# Antibody contacts with a Muldoonvirus phage protein

The target is a phage protein from Muldoonvirus, possibly a single domain of it: MSSKLNVRKFGIVKLKEMSDNAWLNIAGIDATSSTGIKLKKLEGQLIEDAVVFDEYDDGIYLDTWVDARALGAYCLPFSFFEVVSGEVE

The starting antibody Fv, numbered sequentially along its heavy (H:) and light (L:) chains, is: VH: EVQLVESGAEVKKPGASVKVSCKASGYTSTDVNMHWVRQAPGQRLEWMGWINLDDGQTKYSQKFQDRVTITRDTSASTAYMELSSLRSEDTAIYYCAREPEYEDEDDISDNFGEPAYWGQGTLVTVSS VL: QSALTQPASVSGSPGQSITISCTGTSSDIGRGDDVSWFQQHPGKAPKLMLYDVSKRASGVSSRFSGSKSGNTASLTISGLQAEDEADYYCSSLAIRGMIVFGGGTKLTVL

Modelled complex:
Amino acid sequence: MSSKLNVRKFGIVKLKEMSDNAWLNIAGIDATSSTGIKLKKLEGQLIEDAVVFDEYDDGIYLDTWVDARALGAYCLPFSFFEVVSGEVE
Amino acid sequence: EVQLVESGAEVKKPGASVKVSCKASGYTSTDVNMHWVRQAPGQRLEWMGWINLDDGQTKYSQKFQDRVTITRDTSASTAYMELSSLRSEDTAIYYCAREPEYEDEDDISDNFGEPAYWGQGTLVTVSS
Amino acid sequence: QSALTQPASVSGSPGQSITISCTGTSSDIGRGDDVSWFQQHPGKAPKLMLYDVSKRASGVSSRFSGSKSGNTASLTISGLQAEDEADYYCSSLAIRGMIVFGGGTKLTVL
Repeated sequence: MSSKLNVRKFGIVKLKEMSDNAWLNIAGIDATSSTGIKLKKLEGQLIEDAVVFDEYDDGIYLDTWVDARALGAYCLPFSFFEVVSGEVE
Repeated sequence: EVQLVESGAEVKKPGASVKVSCKASGYTSTDVNMHWVRQAPGQRLEWMGWINLDDGQTKYSQKFQDRVTITRDTSASTAYMELSSLRSEDTAIYYCAREPEYEDEDDISDNFGEPAYWGQGTLVTVSS
Repeated sequence: QSALTQPASVSGSPGQSITISCTGTSSDIGRGDDVSWFQQHPGKAPKLMLYDVSKRASGVSSRFSGSKSGNTASLTISGLQAEDEADYYCSSLAIRGMIVFGGGTKLTVL
């Protein structure tokens, strides 16, 4: 069954302004879609209580993602974020 | 009132695939999620995934991600769930469930509602 | 994706109050306020009763209330009635965009 997630927690991160190509090719999100438009409104904003976790497929690392209340049901690549407040426990 | 009507019961053999449809009416916005949830006889509810009906973004349960595909056809007001490589333990009632319209559509943190409207359920029986 | 922990059953008499607990982790119940409760009568689809921890769905009696503390959410039914006899499920939005259901609680009204 599923194993425990290996997560890291940061007090504050900042969502960077990213190109439409980065949104599509890295995040898998069409920047012109309803989801993309809403998420891009968070660019430049500080996001509290970020949870960061790695994604694997059959033991092969795929990417590192951020989850936070401000993102609702969506996760974004950790590469889209600048850490502002260091890792917390 | 939002109403969801699912396709009829299915009987399948192990190894086959099944595709259940869910036709919606009575809504005003497609920018909500549609969930698929199953329940084996006498067992608990089990979430399979959701799809945003407007842009087709999906999220799948880890348990099902290798075998489930959720799609929608906005012109037909219909969502679909296809489960492949069926096993006898996939015998269950499969529900579609739609979120209500969000209070603040522009705030992505509010763009997750709980499934308020449920279809009648589709029994899928997998027998050898 | 472990199920949220609910008691297998609870019981109460007409007119009493009962509480059903739903315990998870900081990755689901403790993540935020996206916690819901569903009622399911035999042979029927689930019905949304509460969402966002404590908000009642349309048409749901004020006898149903909800709360959350840490990693545990609670559903309280006051003024228990025979029609409340059903299975009750909690659910939560977890990290990674996952939805987690509880194992369910059978409520018996004696």

All structures and effects described here come from a structural model and remain unverified predictions.

## CDR-H2 and its partner loops

The first candidate carries H:Asp55Thr in CDR-H2. The aspartate packs against Ser33 and hydrogen-bonds to Ser34 and to both the side chain and backbone of Thr35 (unprefixed residues belong to the target). Introduced into the binder, the mutation gives a predicted affinity that is severely compromised. No reliable pose emerges, probably because one hydroxyl cannot replace a carboxylate that accepts several hydrogen bonds.

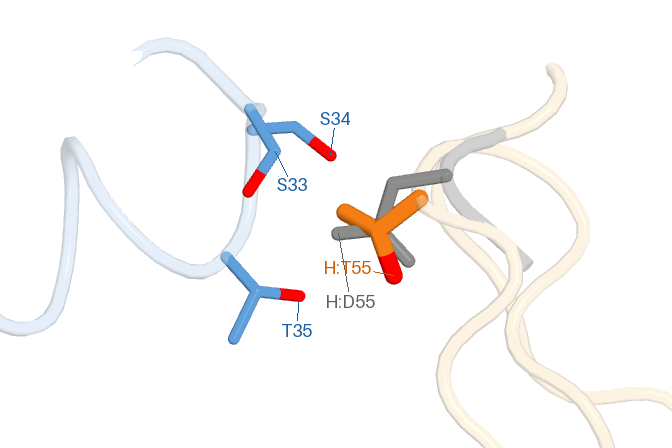
H:Asp55Thr laid onto the earlier pose, with the old side chain gray, the new one orange and target Ser33, Ser34 and Thr35 blue. Only one of the repeated predictions is pictured each time, with dashes for its possible hydrogen bonds; the description keeps to bonds found in a majority of the models.

In CDR-L3, L:Arg96Lys replaces an arginine lying against Leu5 and Phe53. With it, the binder is expected to bind the target much as before. Lysine keeps only Phe53, which L:Ile95 now also reaches, while H:Phe112 leaves Ala73. Another long, positive side chain seems adequate, but the starting sequence remains the working design, the best so far.

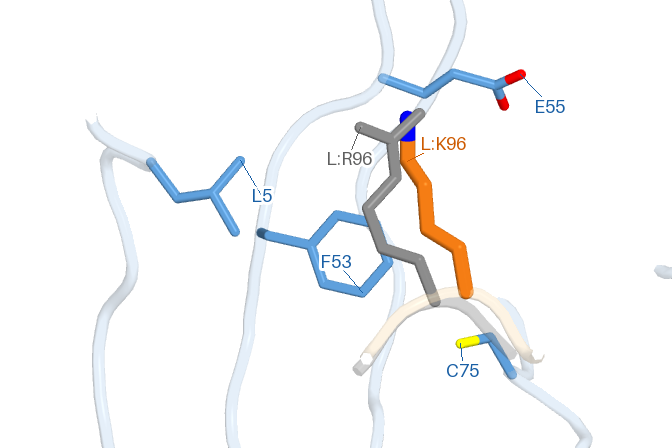
L:Arg96Lys near target Leu5, Phe53, Glu55 and Cys75.

H:Asp55Tyr alters the same aspartate as the first candidate, together with L:Arg31Tyr in CDR-L1, where arginine forms a salt bridge with Asp67 and hydrogen-bonds to the backbones of Ala68 and Gly72. In comparison to the working design, this candidate shows a large predicted loss of affinity. The model cannot place it confidently, and either disrupted polar network could be responsible.

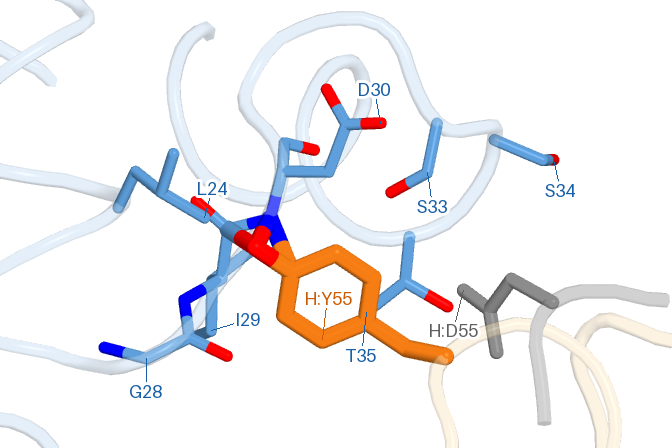
H:Asp55Tyr near target Ser33, Ser34 and Thr35.

H:Asp55Gln comes paired with H:Ile108Asp, which replaces a CDR-H3 isoleucine nestled against Lys38, Leu39, Leu71 and Tyr74. Together they give a computed affinity that is badly compromised, again without a dependable pose. Burying a carboxylate among leucines should be costly, although the change at H:55 might suffice alone.

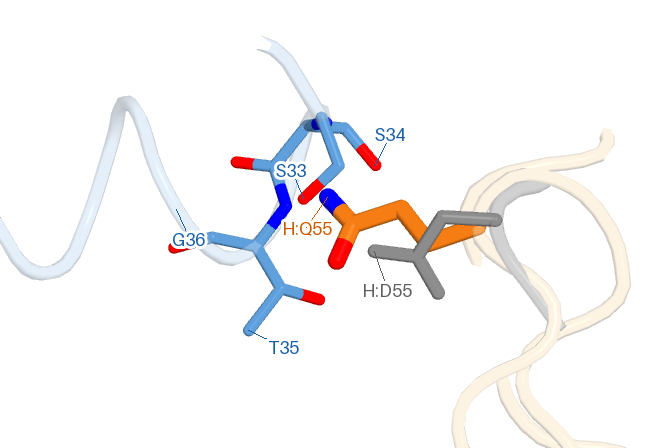
H:Asp55Gln laid onto the earlier pose beside target Ser33, Ser34, Thr35 and Gly36.

The next candidate combines H:Asp54Thr, at a hydrogen bond to Ser34, with H:Glu105Ser, whose original residue bonds to Lys38 through its backbone. The binder is predicted to bind less avidly. Its pose is uncertain, but removing two negative charges may suit this lysine-bearing helix poorly.

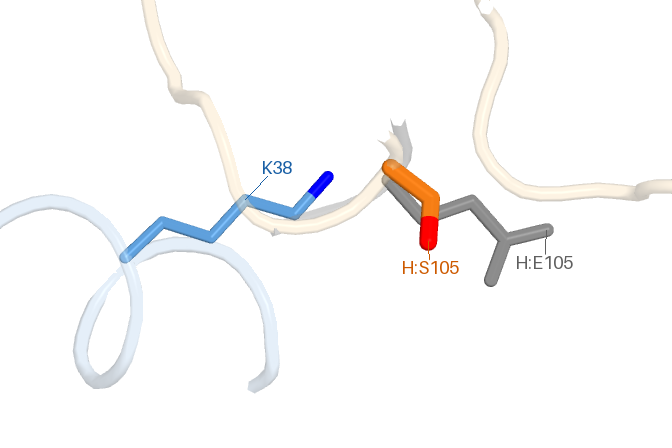
H:Glu105Ser near target Lys38.

H:Gln57Met replaces a glutamine bonded to the Gly28 backbone, and H:Asn111Arg an asparagine that packs on and hydrogen-bonds to Lys38. Relative to the working design, the pair shows a predicted gain in affinity and is carried forward. Methionine settles against Ile29, Thr35 and Tyr74. Arginine brings a like charge close to Lys38, yet packs on it and makes a backbone-to-backbone hydrogen bond with Ala73. L:Arg96 also gains a salt bridge to Glu55. The added contacts may outweigh the repulsion, though neither mutation can be credited separately.

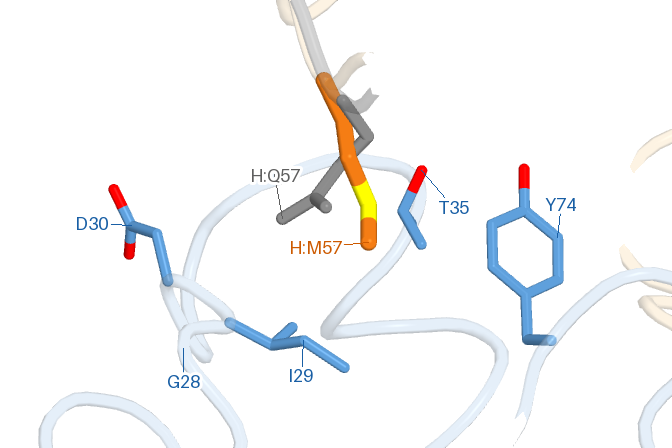
H:Gln57Met near target Gly28, Ile29, Thr35 and Tyr74.

## Around Lys38 and the Asp67–Tyr74 segment

H:Asp31Gly alters a CDR-H1 salt bridge to Lys38, while L:Leu93Pro replaces a leucine resting on Ala73. These mutations give a modelled affinity that is compromised. Neither new residue holds a steady contact, and H:Asp55 loses much of its network. New interactions elsewhere, including a salt bridge from L:Asp34 to Arg69, apparently do not compensate.

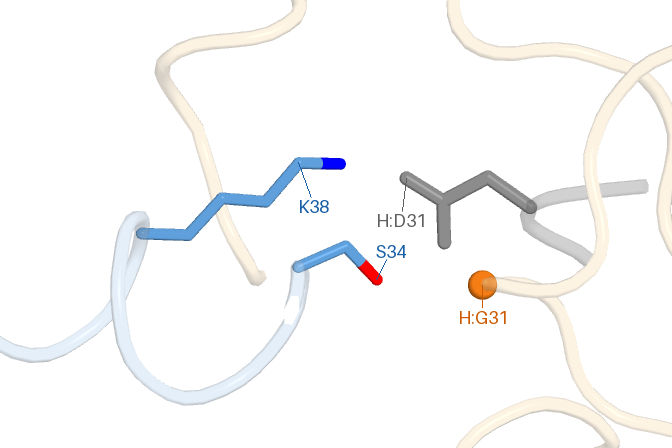
H:Asp31Gly near target Ser34 and Lys38.

L:Gly32Ser changes a glycine that grazes Arg69, and L:Ile95His an isoleucine packed on Leu5 and Asp67. With both, the binder is predicted to bind far less avidly. Serine finds no lasting partner, histidine lies against Leu5 and Phe53, and L:Arg31 loses its bond to Gly72. A polar ring may suit this largely nonpolar patch poorly, or the loop may need glycine's flexibility.

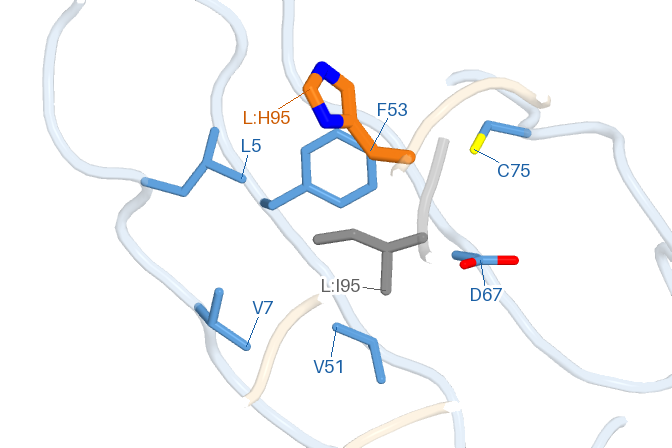
L:Ile95His near target Leu5, Val51, Phe53 and Asp67.

H:Lys59Trp and L:Gly32Asp affect residues that only brush Ala73 and Arg69, respectively. Against the working design, the candidate shows a steep predicted loss of affinity. Tryptophan makes no stable contact, and aspartate still only skims Arg69. H:Asp31 and H:Glu105 gain hydrogen bonds, but H:Asp55 loses two and H:Met57 leaves Thr35, suggesting that CDR-H2 is displaced.

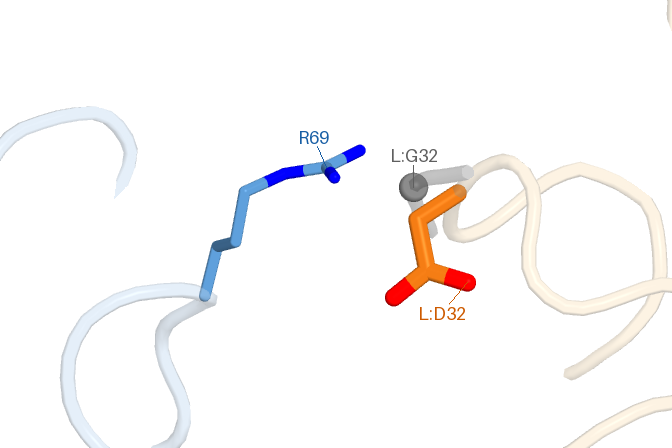
L:Gly32Asp near target Arg69.

H:Trp50Val, tested alone, replaces a CDR-H2 tryptophan that packs on Tyr74. The mutation gives an affinity that is expected to be compromised. Valine has no steady contact, presumably being too short to reach the tyrosine.

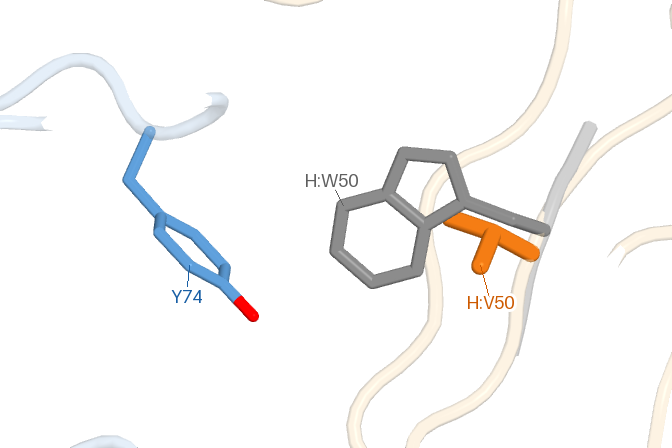
H:Trp50Val near target Tyr74.

H:Ser109Ile changes a serine lying against Ala70. With it, the binder is expected to bind about as well as before, and the working design is retained. The new isoleucine contacts Lys38, Leu39, Leu71 and Tyr74, while H:Ile108 gives up both leucines and H:Asp110 takes over Ala70. The salt bridge from H:Asp106 to Lys41 disappears. The loop seems to slip by one residue, exchanging one isoleucine for another in the same pocket.

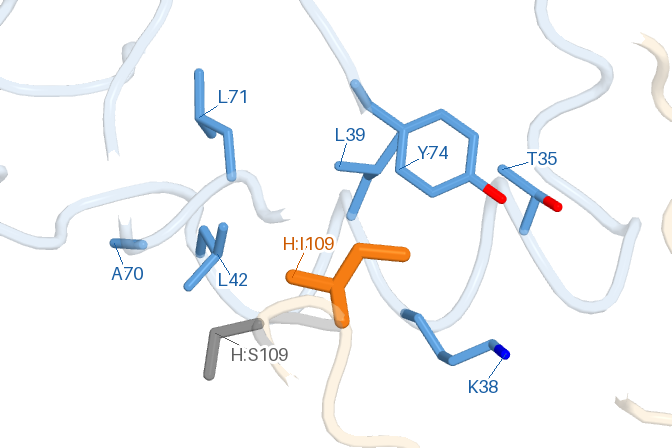
H:Ser109Ile near target Lys38, Leu39, Ala70, Leu71 and Tyr74.

H:Ile108Tyr changes the occupant of that pocket, and L:Arg31Leu the arginine that holds Asp67 and Gly72. Compared with the working design, this binder shows a large computed loss of affinity. No trustworthy pose is found. Tyrosine may be too bulky, and leucine cannot form a salt bridge, but the two effects cannot be separated.

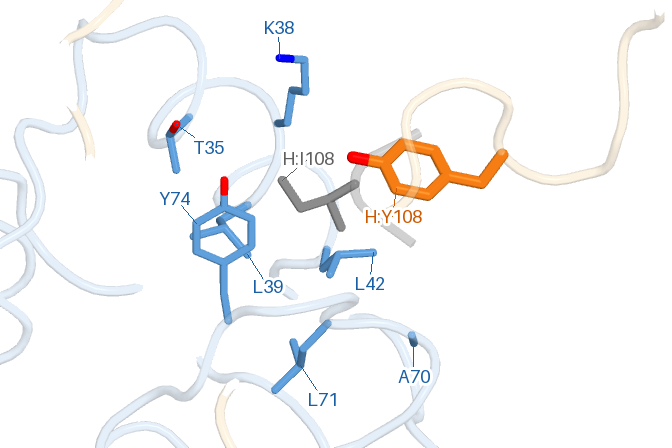
H:Ile108Tyr laid onto the earlier pose near target Lys38, Leu39, Leu71 and Tyr74.

## CDR-L3 and the heavy-chain periphery

H:Asp54Ser alters the hydrogen bond to Ser34, and is joined by L:Arg96Lys, at an arginine now touching Leu5, Phe53, Glu55 and Cys75. Together they give a predicted affinity that is compromised. Serine scarcely reaches Ser34, whereas lysine preserves most of the packing and the Glu55 salt bridge. Since lysine was tolerated earlier, albeit in a different background, H:Asp54Ser is the likelier cause.

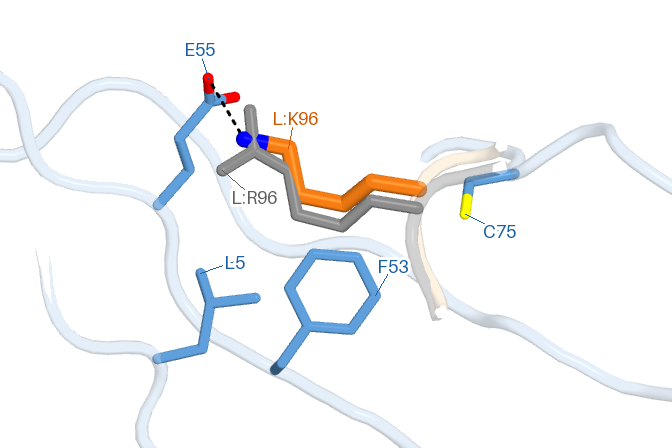
L:Arg96Lys near target Leu5, Phe53, Glu55 and Cys75.

L:Met98Gln changes a CDR-L3 residue with no steady target contact. With it, the binder is predicted to bind more avidly, and this candidate becomes the working design. Glutamine likewise makes no lasting contact. H:Asp106 gains packing on Lys41 and L:Arg96 lets go of Glu55, shifts that do not readily explain the result.

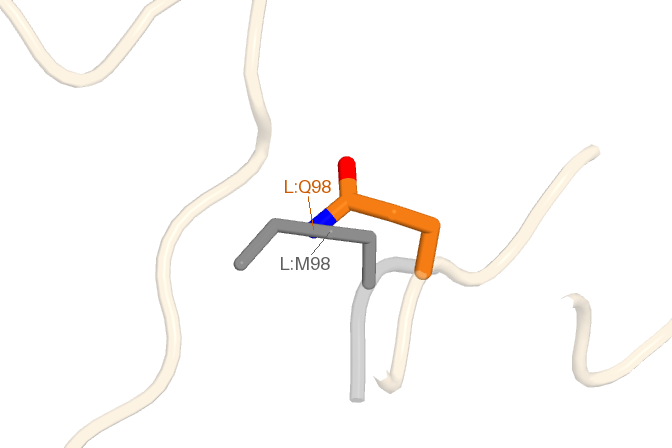
L:Met98Gln, with no target residue close enough to be drawn.

L:Leu93Phe enlarges the side chain resting on Ala73. In comparison to the working design, the candidate shows a predicted loss of affinity. Phenylalanine still meets Ala73, but L:Arg31 loses its bond to Gly72 and H:Asp106 its packing on Lys41. Despite new hydrogen bonds from H:Asp55 and L:Arg96, the ring may fit this surface less well than leucine.

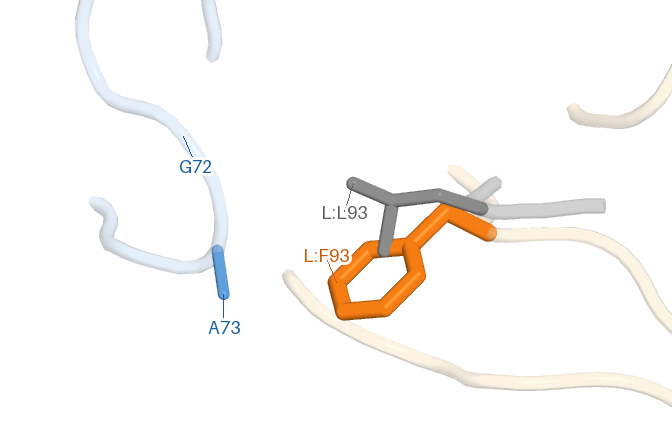
L:Leu93Phe near target Gly72 and Ala73.

H:Asp104Glu and H:Pro115Phe change two CDR-H3 residues without steady contacts. Introduced together, they give a predicted affinity that is improved, and both are kept. Glutamate just reaches Lys41, and phenylalanine makes no stable contact. However, H:Tyr102 now packs on Lys38, H:Phe112 packs on Ala73 and Tyr74, and the charge of H:Arg111 no longer crowds Lys38, although H:Asp106 releases Lys41. The benefit probably comes indirectly, through a reshaped loop.

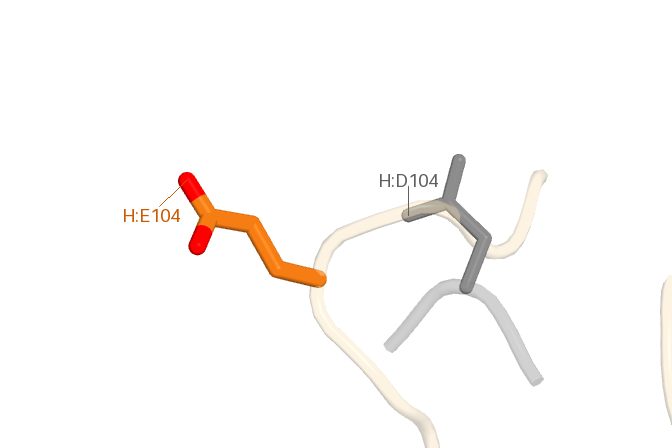
H:Asp104Glu with the old binder laid onto the new pose and no target residue close enough to be drawn.

## The interface as a whole

This last candidate is the best overall, carrying H:Gln57Met, H:Asp104Glu, H:Asn111Arg, H:Pro115Phe and L:Met98Gln. It is predicted to bind far better than the starting design, with moderate confidence in the modelled interface.

Its sequence is: VH: EVQLVESGAEVKKPGASVKVSCKASGYTSTDVNMHWVRQAPGQRLEWMGWINLDDGMTKYSQKFQDRVTITRDTSASTAYMELSSLRSEDTAIYYCAREPEYEEEDDISDRFGEFAYWGQGTLVTVSS VL: QSALTQPASVSGSPGQSITISCTGTSSDIGRGDDVSWFQQHPGKAPKLMLYDVSKRASGVSSRFSGSKSGNTASLTISGLQAEDEADYYCSSLAIRGQIVFGGGTKLTVL

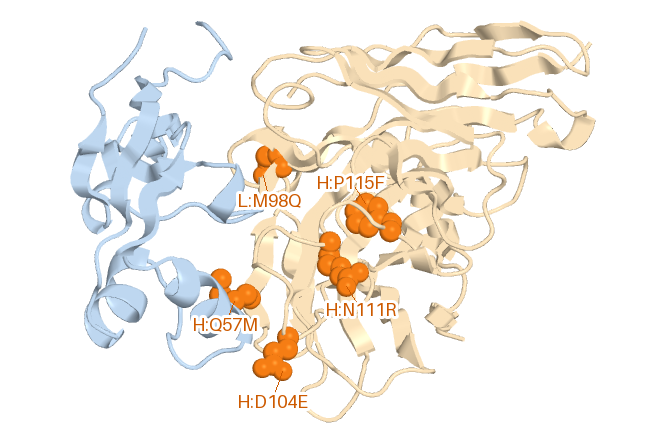
The final complex, with the target pale blue, the binder pale orange and side chains that differ from the start as orange spheres.

The predictions favor a nonpolar core flanked by charged anchors. In the core, the pocket formed by Lys38, Leu39, Leu71 and Tyr74 suits an aliphatic residue such as H:Ile108. Tyr74 favors the large ring of H:Trp50, and Ala73 the moderate bulk of L:Leu93. At the flanks, Ser33–Thr35 favors aspartate at H:55 and probably H:54, Lys38 pairs with H:Asp31, and Asp67 and the nearby backbone with L:Arg31. Methionine at H:57 appears to suit Thr35, while the Leu5, Val51 and Phe53 patch takes L:Ile95 and a long basic residue at L:96.

The clearest changes to avoid, each tested alone, are threonine at H:55, valine at H:50 and phenylalanine at L:93. Paired mutations also caution against removing the other charged anchors, putting charge or bulk at H:108, and replacing L:Gly32. The predicted gains come from leaving the core and these anchors in place and varying the residues around them, including some that scarcely meet the target.